Researcher: A loop proline stands out among the strands of this site on the ATP synthase epsilon chain from Faecalicoccus.

The target is: MISLKIVTPRGRYLEKKVKSIHLTSVEGEMTVLVNHMPIFASILPCELVLVDESDTRLEYALSGGFFHLEKNEAMLLTDAIEGKGDIDIERAKRAYRRARDRIDKKDSATNMKRANLALVRAMNRIHVHDD

The starting minibinder is: MDDDDRRNRREYKAAQKIYKGLFELIFETFEELQKMGVSEKIQRKVFKAFIKILDELFDAIEELEDQ

Modelled complex:
């Protein structure tokens, strides 16, 4: 089993033993199993899928972050995470519209990068909710 | 609410602010290390040090919640 801790600015979100961890790094999608070699990766906004001891599939929307694994101990640091059933779909749709409006304004390259990230994060939350 | 409860709430809020600041520092640190081209081996070692600090801070926050 892999001992996973998920940490947010508000504290420990989850501490759980899992058989597998599926997420998307800047280098691509990956599935981590027991006894995987050490990893450190930057994580994109994505769906996180866990399979627990009971073979239950747990699904989350991640805003991005950093993932570390060594000796079957994993830590995921993320600014925001929501379980599929906990996603406030109307807030996610409002975040999408706000990000879209900022992109349409085309204020600056820095503002455009922030708006695009906000858009991707909102789209991810909507996708995970609807999936 | 007595004085001990008020102190515990203030200490808990302070610990949460410190934790949030540390979390943000971790993100900024790894963005900078990546820009500098620091090897993933070194980044893993630095991240392990941050994990230890996070674990100690979580223990402290849990003690404040139990009071």
């Amino acid at each position: 089993m892999i001992s996973l801790k998920i940490v947010t600015p508000r504290g420990r979100y989850l501490e759980k033993k899992v058989k597998s961890i599926h997420l998307t790094s800047v280098e691509g999608e990956m599935t981590v199993l027991v006894n995987h070699m050490p990893i450190f990766a930057s994580i994109l906004p994505c769906e996180l899928v866990l399979v627990d001891e009971s073979d239950t599939r747990l699904e989350y929307a991640l805003s991005g972050g950093f993932f570390h694994l060594e000796k079957n101990e994993a830590m995921l640091l993320t600014d925001a995470i929501e379980g599929k059933g906990d996603i406030d779909i109307e807030r996610a749709k409002r975040a999408y519209r706000r990000a879209r409006d900022r992109i349409d304004k085309k204020d600056s390259a820095t503002n455009m990068k922030r708006a695009n990230l906000a858009l991707v994060r909102a789209m991810n939350r909507i996708h995970v909710h609807d999936d | 609410m007595d004085d001990d409860d008020r102190r515990n709430r203030r200490e808990y809020k302070a610990a949460q602010k410190i934790y949030k600041g540390l979390f943000e520092l971790i993100f900024e640190t790894f963005e900078e290390l990546q820009k500098m081209g620091v090897s993933e081996k070194i980044q893993r070692k630095v991240f392990k040090a941050f994990i230890k600090i996070l674990d100690e801070l979580f223990d402290a926050i849990e003690e404040l919640e139990d009071q």

How do they meet?

Modeller: Two binder helices lie across the target's strands, reaching that proline, P9. Every structure and outcome here is computed, and none is measured. Each round is compared with the reference, the best design so far.

Researcher: What do F23Y and F47L do to the binder?

Modeller: They are predicted to be damaging. Binder F23 lies against target V7 to P9 and L77 to D79, and binder F47 against target F40, F66, H68 and L77. The mutant has no reliable placement, so neither the added hydroxyl nor the lost ring can be singled out.

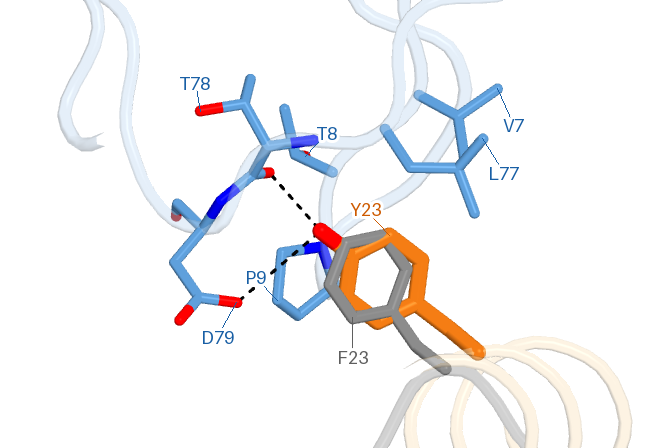
F23Y beside target P9 and L77, with the old side chain gray, the new orange and target residues blue. Here and below, any dashes link polar atoms that lie close in one sampled model; some don't hold up in repeat predictions, and the text doesn't count them.

Researcher: And E24H, in helix 1?

Modeller: It is predicted to be advantageous and becomes the reference. The glutamate has no steady partner, whereas histidine rests on target P9. A flat ring suits proline, and removing negative charge near target D79 may also help.

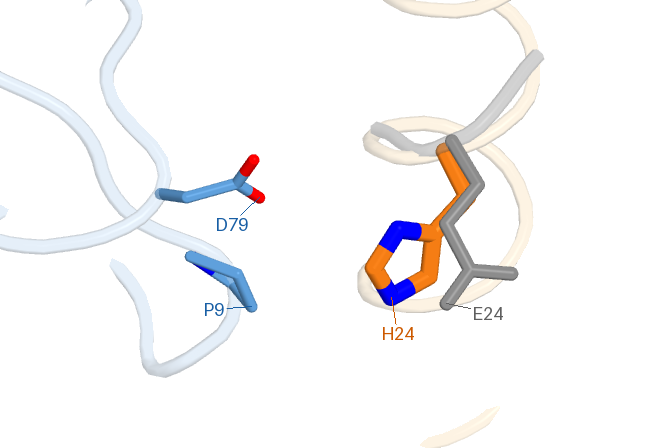
E24H with target P9 and D79.

Researcher: What about F30Q with Q43E?

Modeller: The prediction is damaging. Binder position 30 keeps target F66 but loses target F40, which position 43 still touches. Binder E40 also loses that residue. Extra polarity and charge may suit this aromatic patch poorly.

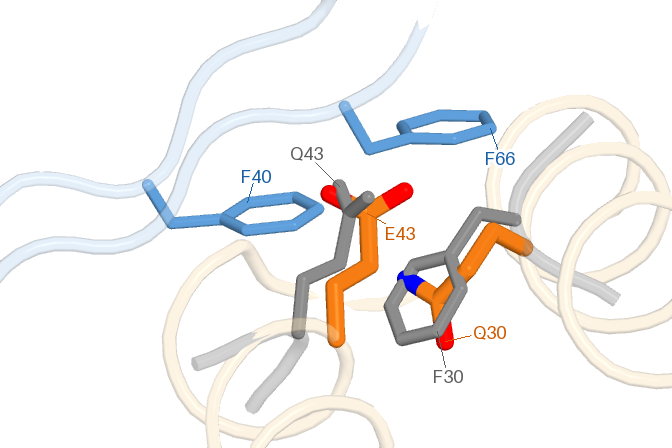
F30Q and Q43E with target F40 and F66.

Researcher: How do F27I and E62Q fare?

Modeller: They are predicted to be severely damaging. Isoleucine keeps target F66 and L77 but gives up G65, T78 and D79. Binder position 62 loses its salt bridge to target R12, although binder D55 and D59 gain such bridges. The pairing leaves the cause open.

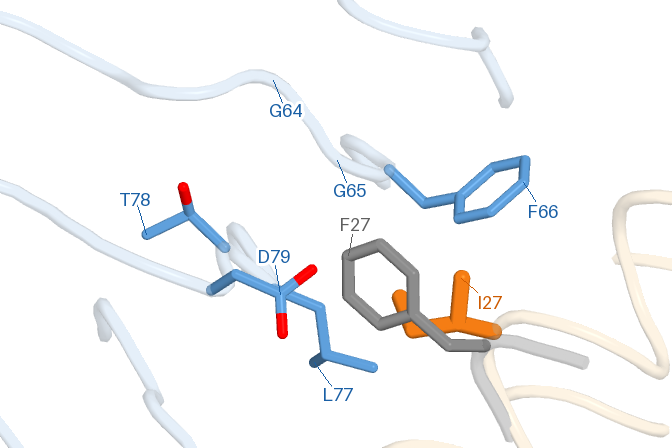
F27I with target G65, F66, L77, T78 and D79.

Researcher: K20M and I51W?

Modeller: Both together are predicted to be tolerated, leaving the reference unchanged. Binder position 20 only grazes target P9 either way. Tryptophan keeps target M75 and trades H68 for K5 and V7, suggesting room for bulk.

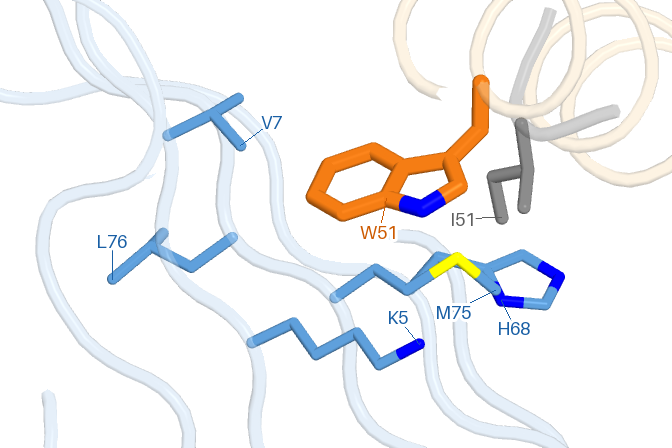
I51W with target K5, V7, H68 and M75.

Researcher: What happens with F30V and R44V?

Modeller: This pair is predicted to be advantageous and is carried forward. Binder V30 still reaches target F40 and F66. In helix 2, V44 keeps target F40 and exchanges P38 and I39 for H68. Binder D55 and D59 gain salt bridges to target R12. Compact nonpolar side chains may seat the helices better, though the credit is shared.

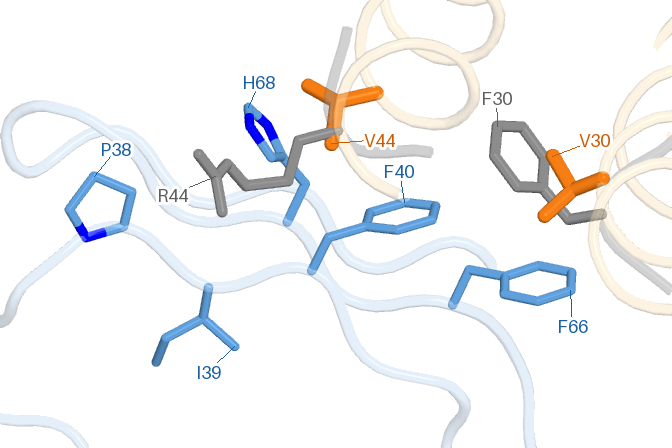
R44V and F30V with target P38, I39, F40, F66 and H68.

Researcher: And Q43R with D55Y?

Modeller: They are predicted to be highly damaging, with no dependable bound arrangement. In the reference, binder Q43 touches target F40, and binder D55 pairs with target K5 and R12. Tyrosine cannot form those salt bridges, but the new arginine may also contribute.

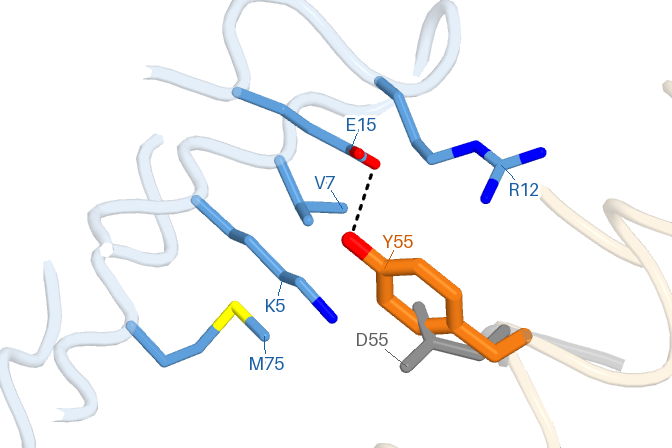
D55Y with target K5, V7, R12, E15 and M75.

Researcher: What of I26L and E40F?

Modeller: The prediction is neutral, so the reference stays. Leucine meets target L77 as isoleucine does, a like-for-like exchange. The binder's new phenylalanine merely brushes the target's F40, adding no substantial ring packing.

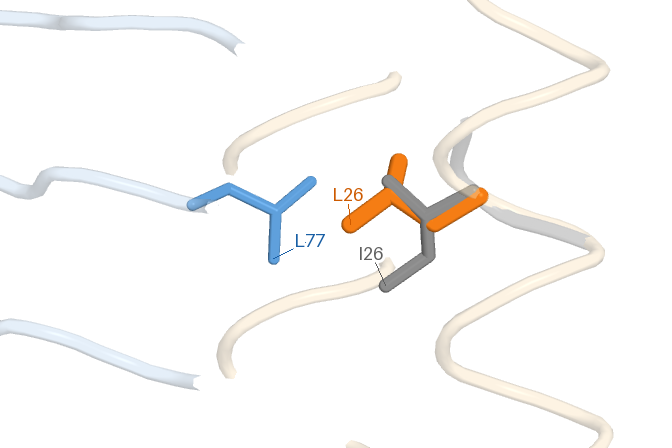
I26L with target L77.

Researcher: H24N and K48Y?

Modeller: That combination is predicted to be damaging. Binder H24 now touches target P9 and hydrogen-bonds to D79, whereas asparagine only skims D79. Tyrosine hydrogen-bonds to target H68 and reaches M75, but forfeits the lysine's salt bridge to E70. Either loss could matter.

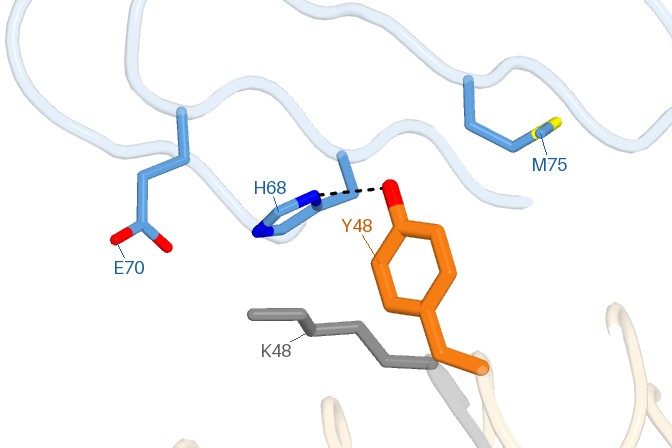
K48Y with target H68, E70 and M75.

Researcher: What about H24V with V30K?

Modeller: Here the predicted effect is severely damaging, and the binder finds no convincing position. Valine cannot make the histidine's hydrogen bond to target D79, and lysine would put charge against target F40 and F66. Both explanations are inferences.

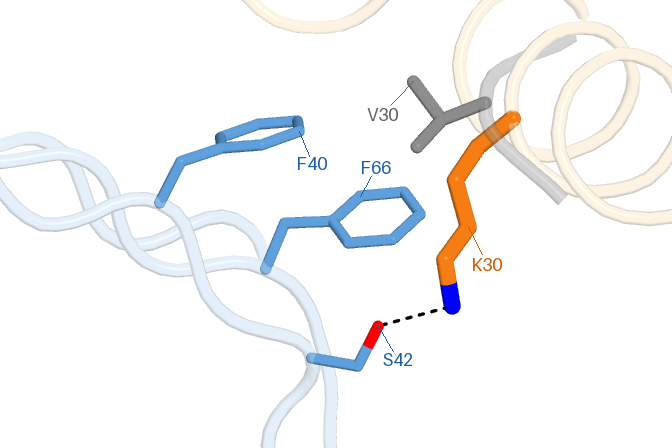
V30K with target F40, S42 and F66.

Researcher: And F23N with E62A?

Modeller: They are predicted to be damaging. Asparagine keeps target P9 and hydrogen-bonds to the T8 backbone, but abandons V7 and L77 to D79. Binder Y19 loses its own bond to that backbone. Since binder E62 hardly reaches target R12 in this reference, the missing ring is the likelier cause.

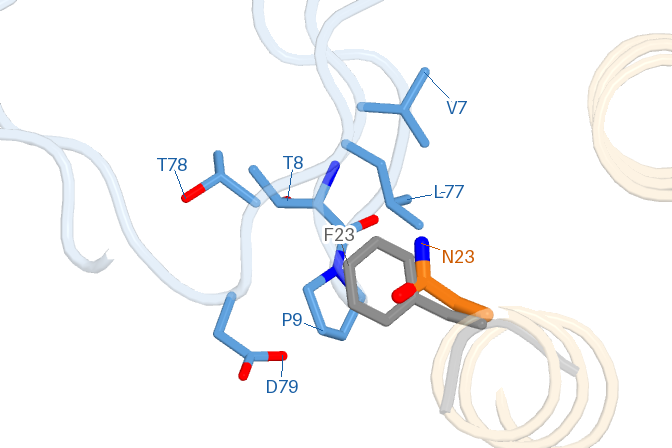
F23N with target V7, P9 and L77 to D79.

Researcher: How about E31Y and E40W?

Modeller: Damaging, according to the prediction. Tyrosine makes weaker contact with target F66 than binder E31 does, while tryptophan touches target F40 just as the glutamate does. The larger rings find no new partners, and the contacts explain little more.

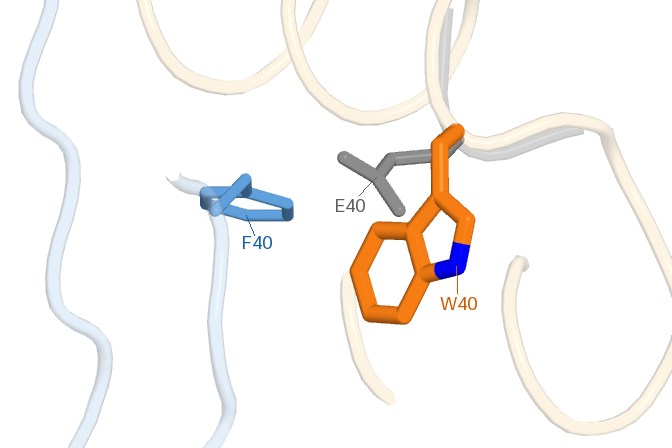
E40W with target F40.

Researcher: What does F27I do alongside F58W?

Modeller: The pair is predicted to be advantageous and becomes the reference. Isoleucine again keeps only target F66 and L77, and tryptophan covers target G11 and R12 as phenylalanine does. Binder Q34 gains target F66, and binder I51 gains L77, hinting at a resettled fit. F27I thus appears in opposite outcomes, so its effect cannot be separated from its partner mutation and background.

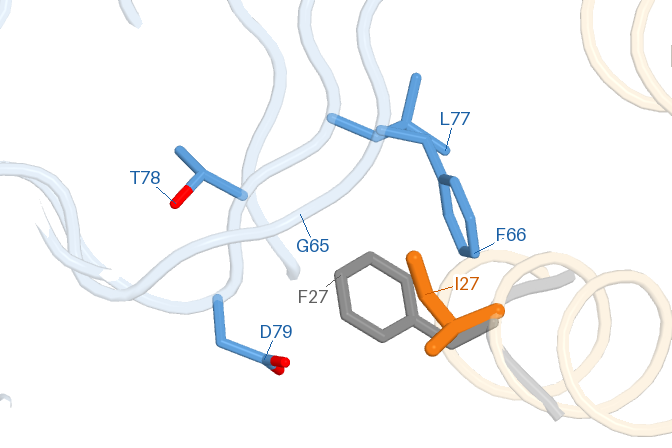
F27I with target G65, F66, L77, T78 and D79.

Researcher: And I51F alone?

Modeller: It is predicted to be tolerated and is not retained. The ring keeps target M75 and swaps L77 for K5 and V7, apparently an even trade.

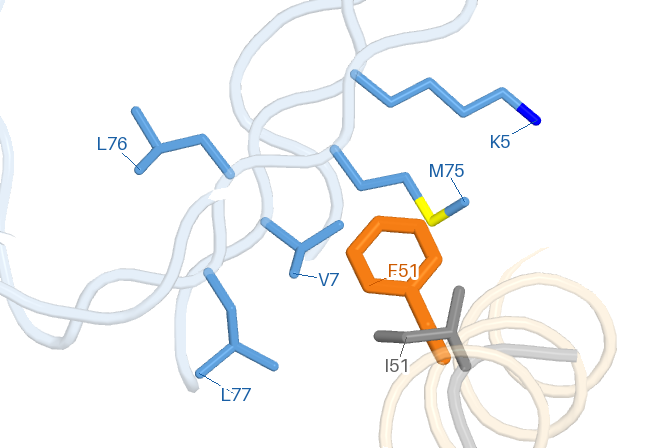
I51F with target K5, V7, M75 and L77.

Researcher: Y19H with D55E?

Modeller: The predicted effect is neutral, and the reference holds. Histidine preserves the hydrogen bond to the target's T8 backbone and adds one to G11. Glutamate keeps target K5 but loses R12, which binder E62 picks up. The charged partners seem able to reshuffle.

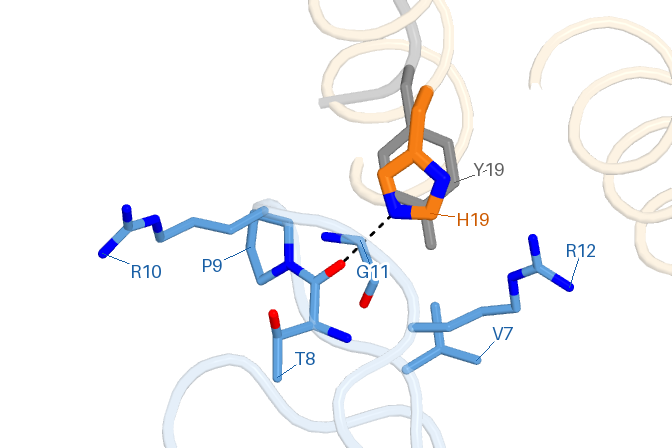
Y19H with target V7 to R12.

Researcher: What about K52N?

Modeller: It is predicted to be tolerated, without displacing the reference. Neither side chain at this helix 2 position has a lasting target contact.

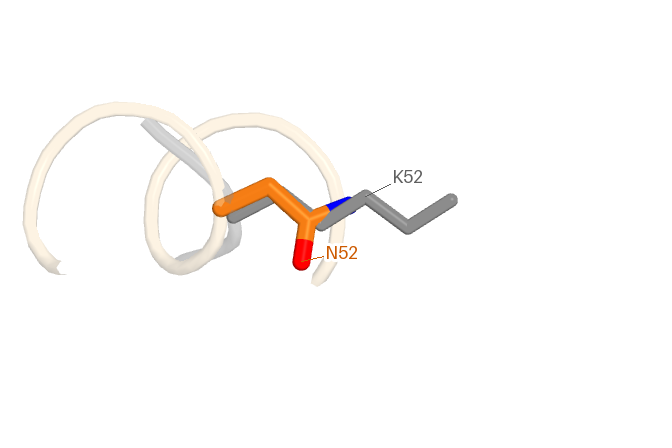
K52N, with no target residue close enough to draw.

Researcher: I51F together with D55E?

Modeller: They are predicted to be tolerated and are not kept. Phenylalanine holds target M75 and L77 and adds V7, while glutamate preserves the salt bridges to target K5 and R12. Each position keeps its chemical character.

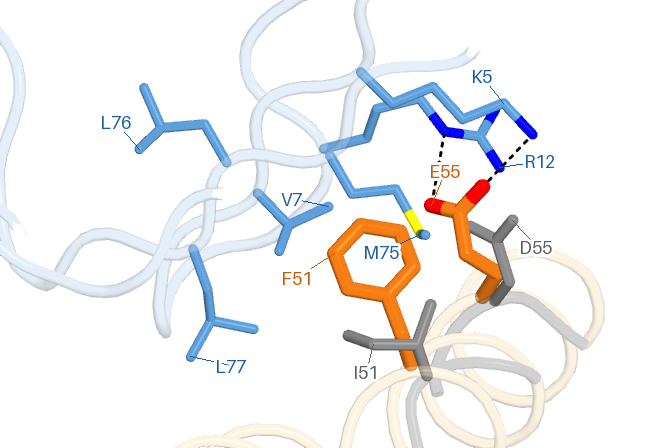
I51F and D55E with target K5, V7, R12, M75 and L77.

Researcher: And E40D?

Modeller: The prediction shows no real change, so the reference stands. The shorter acid loses its hold on target F40, suggesting that contact contributes little.

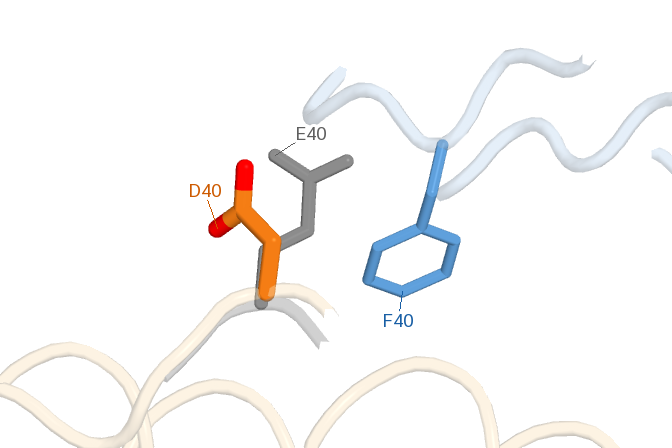
E40D with target F40.

Researcher: What do I27S and D55Q do?

Modeller: They are predicted to be strongly damaging. Serine scarcely reaches target F66 and L77, and glutamine loses the salt bridges to target K5 and R12. Binder H24 also loses its bond to target D79. Nonpolar packing and charge pairing weaken together, so neither takes sole blame.

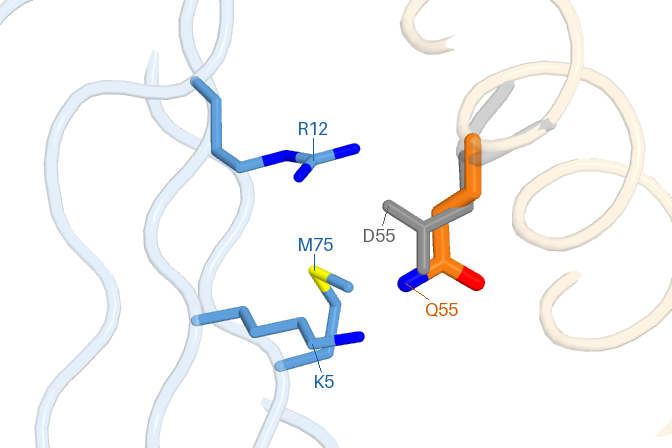
D55Q with target K5, R12 and M75.

Researcher: Which design comes out best overall?

Modeller: The one carrying E24H, F27I, F30V, R44V and F58W. It is predicted to be far better than the start, with a confidently modelled interface.

Its sequence is: MDDDDRRNRREYKAAQKIYKGLFHLIIETVEELQKMGVSEKIQVKVFKAFIKILDELWDAIEELEDQ

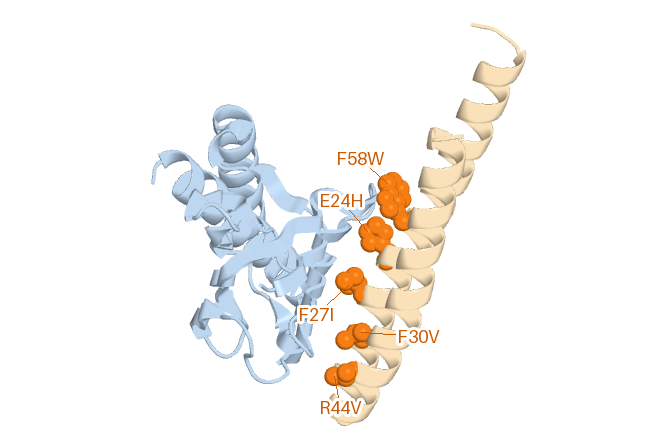
The final complex, with the target pale blue, the binder pale orange and changed side chains as orange spheres.

Researcher: What does this target want from a binder?

Modeller: The predictions favor a nonpolar face over target F40, F66, M75 and L77: phenylalanines at binder positions 23 and 47, aliphatic residues at 26, 27, 30 and 44, and isoleucine or an aromatic at 51. Around target P9, they favor histidine at binder 24, the only mutation advantageous on its own, and a hydrogen-bonding ring at 19.

At the edges, they favor an aromatic at binder 58 over target G11 and R12, an acid at binder 55 for target K5 and R12, and lysine at binder 48 for target E70. Extra bulk at binder 31 and 40 brings no predicted gain.

The changes to avoid are polar residues at binder 23, 27 or 30 and removal of the acid at 55, although that evidence comes from paired mutations.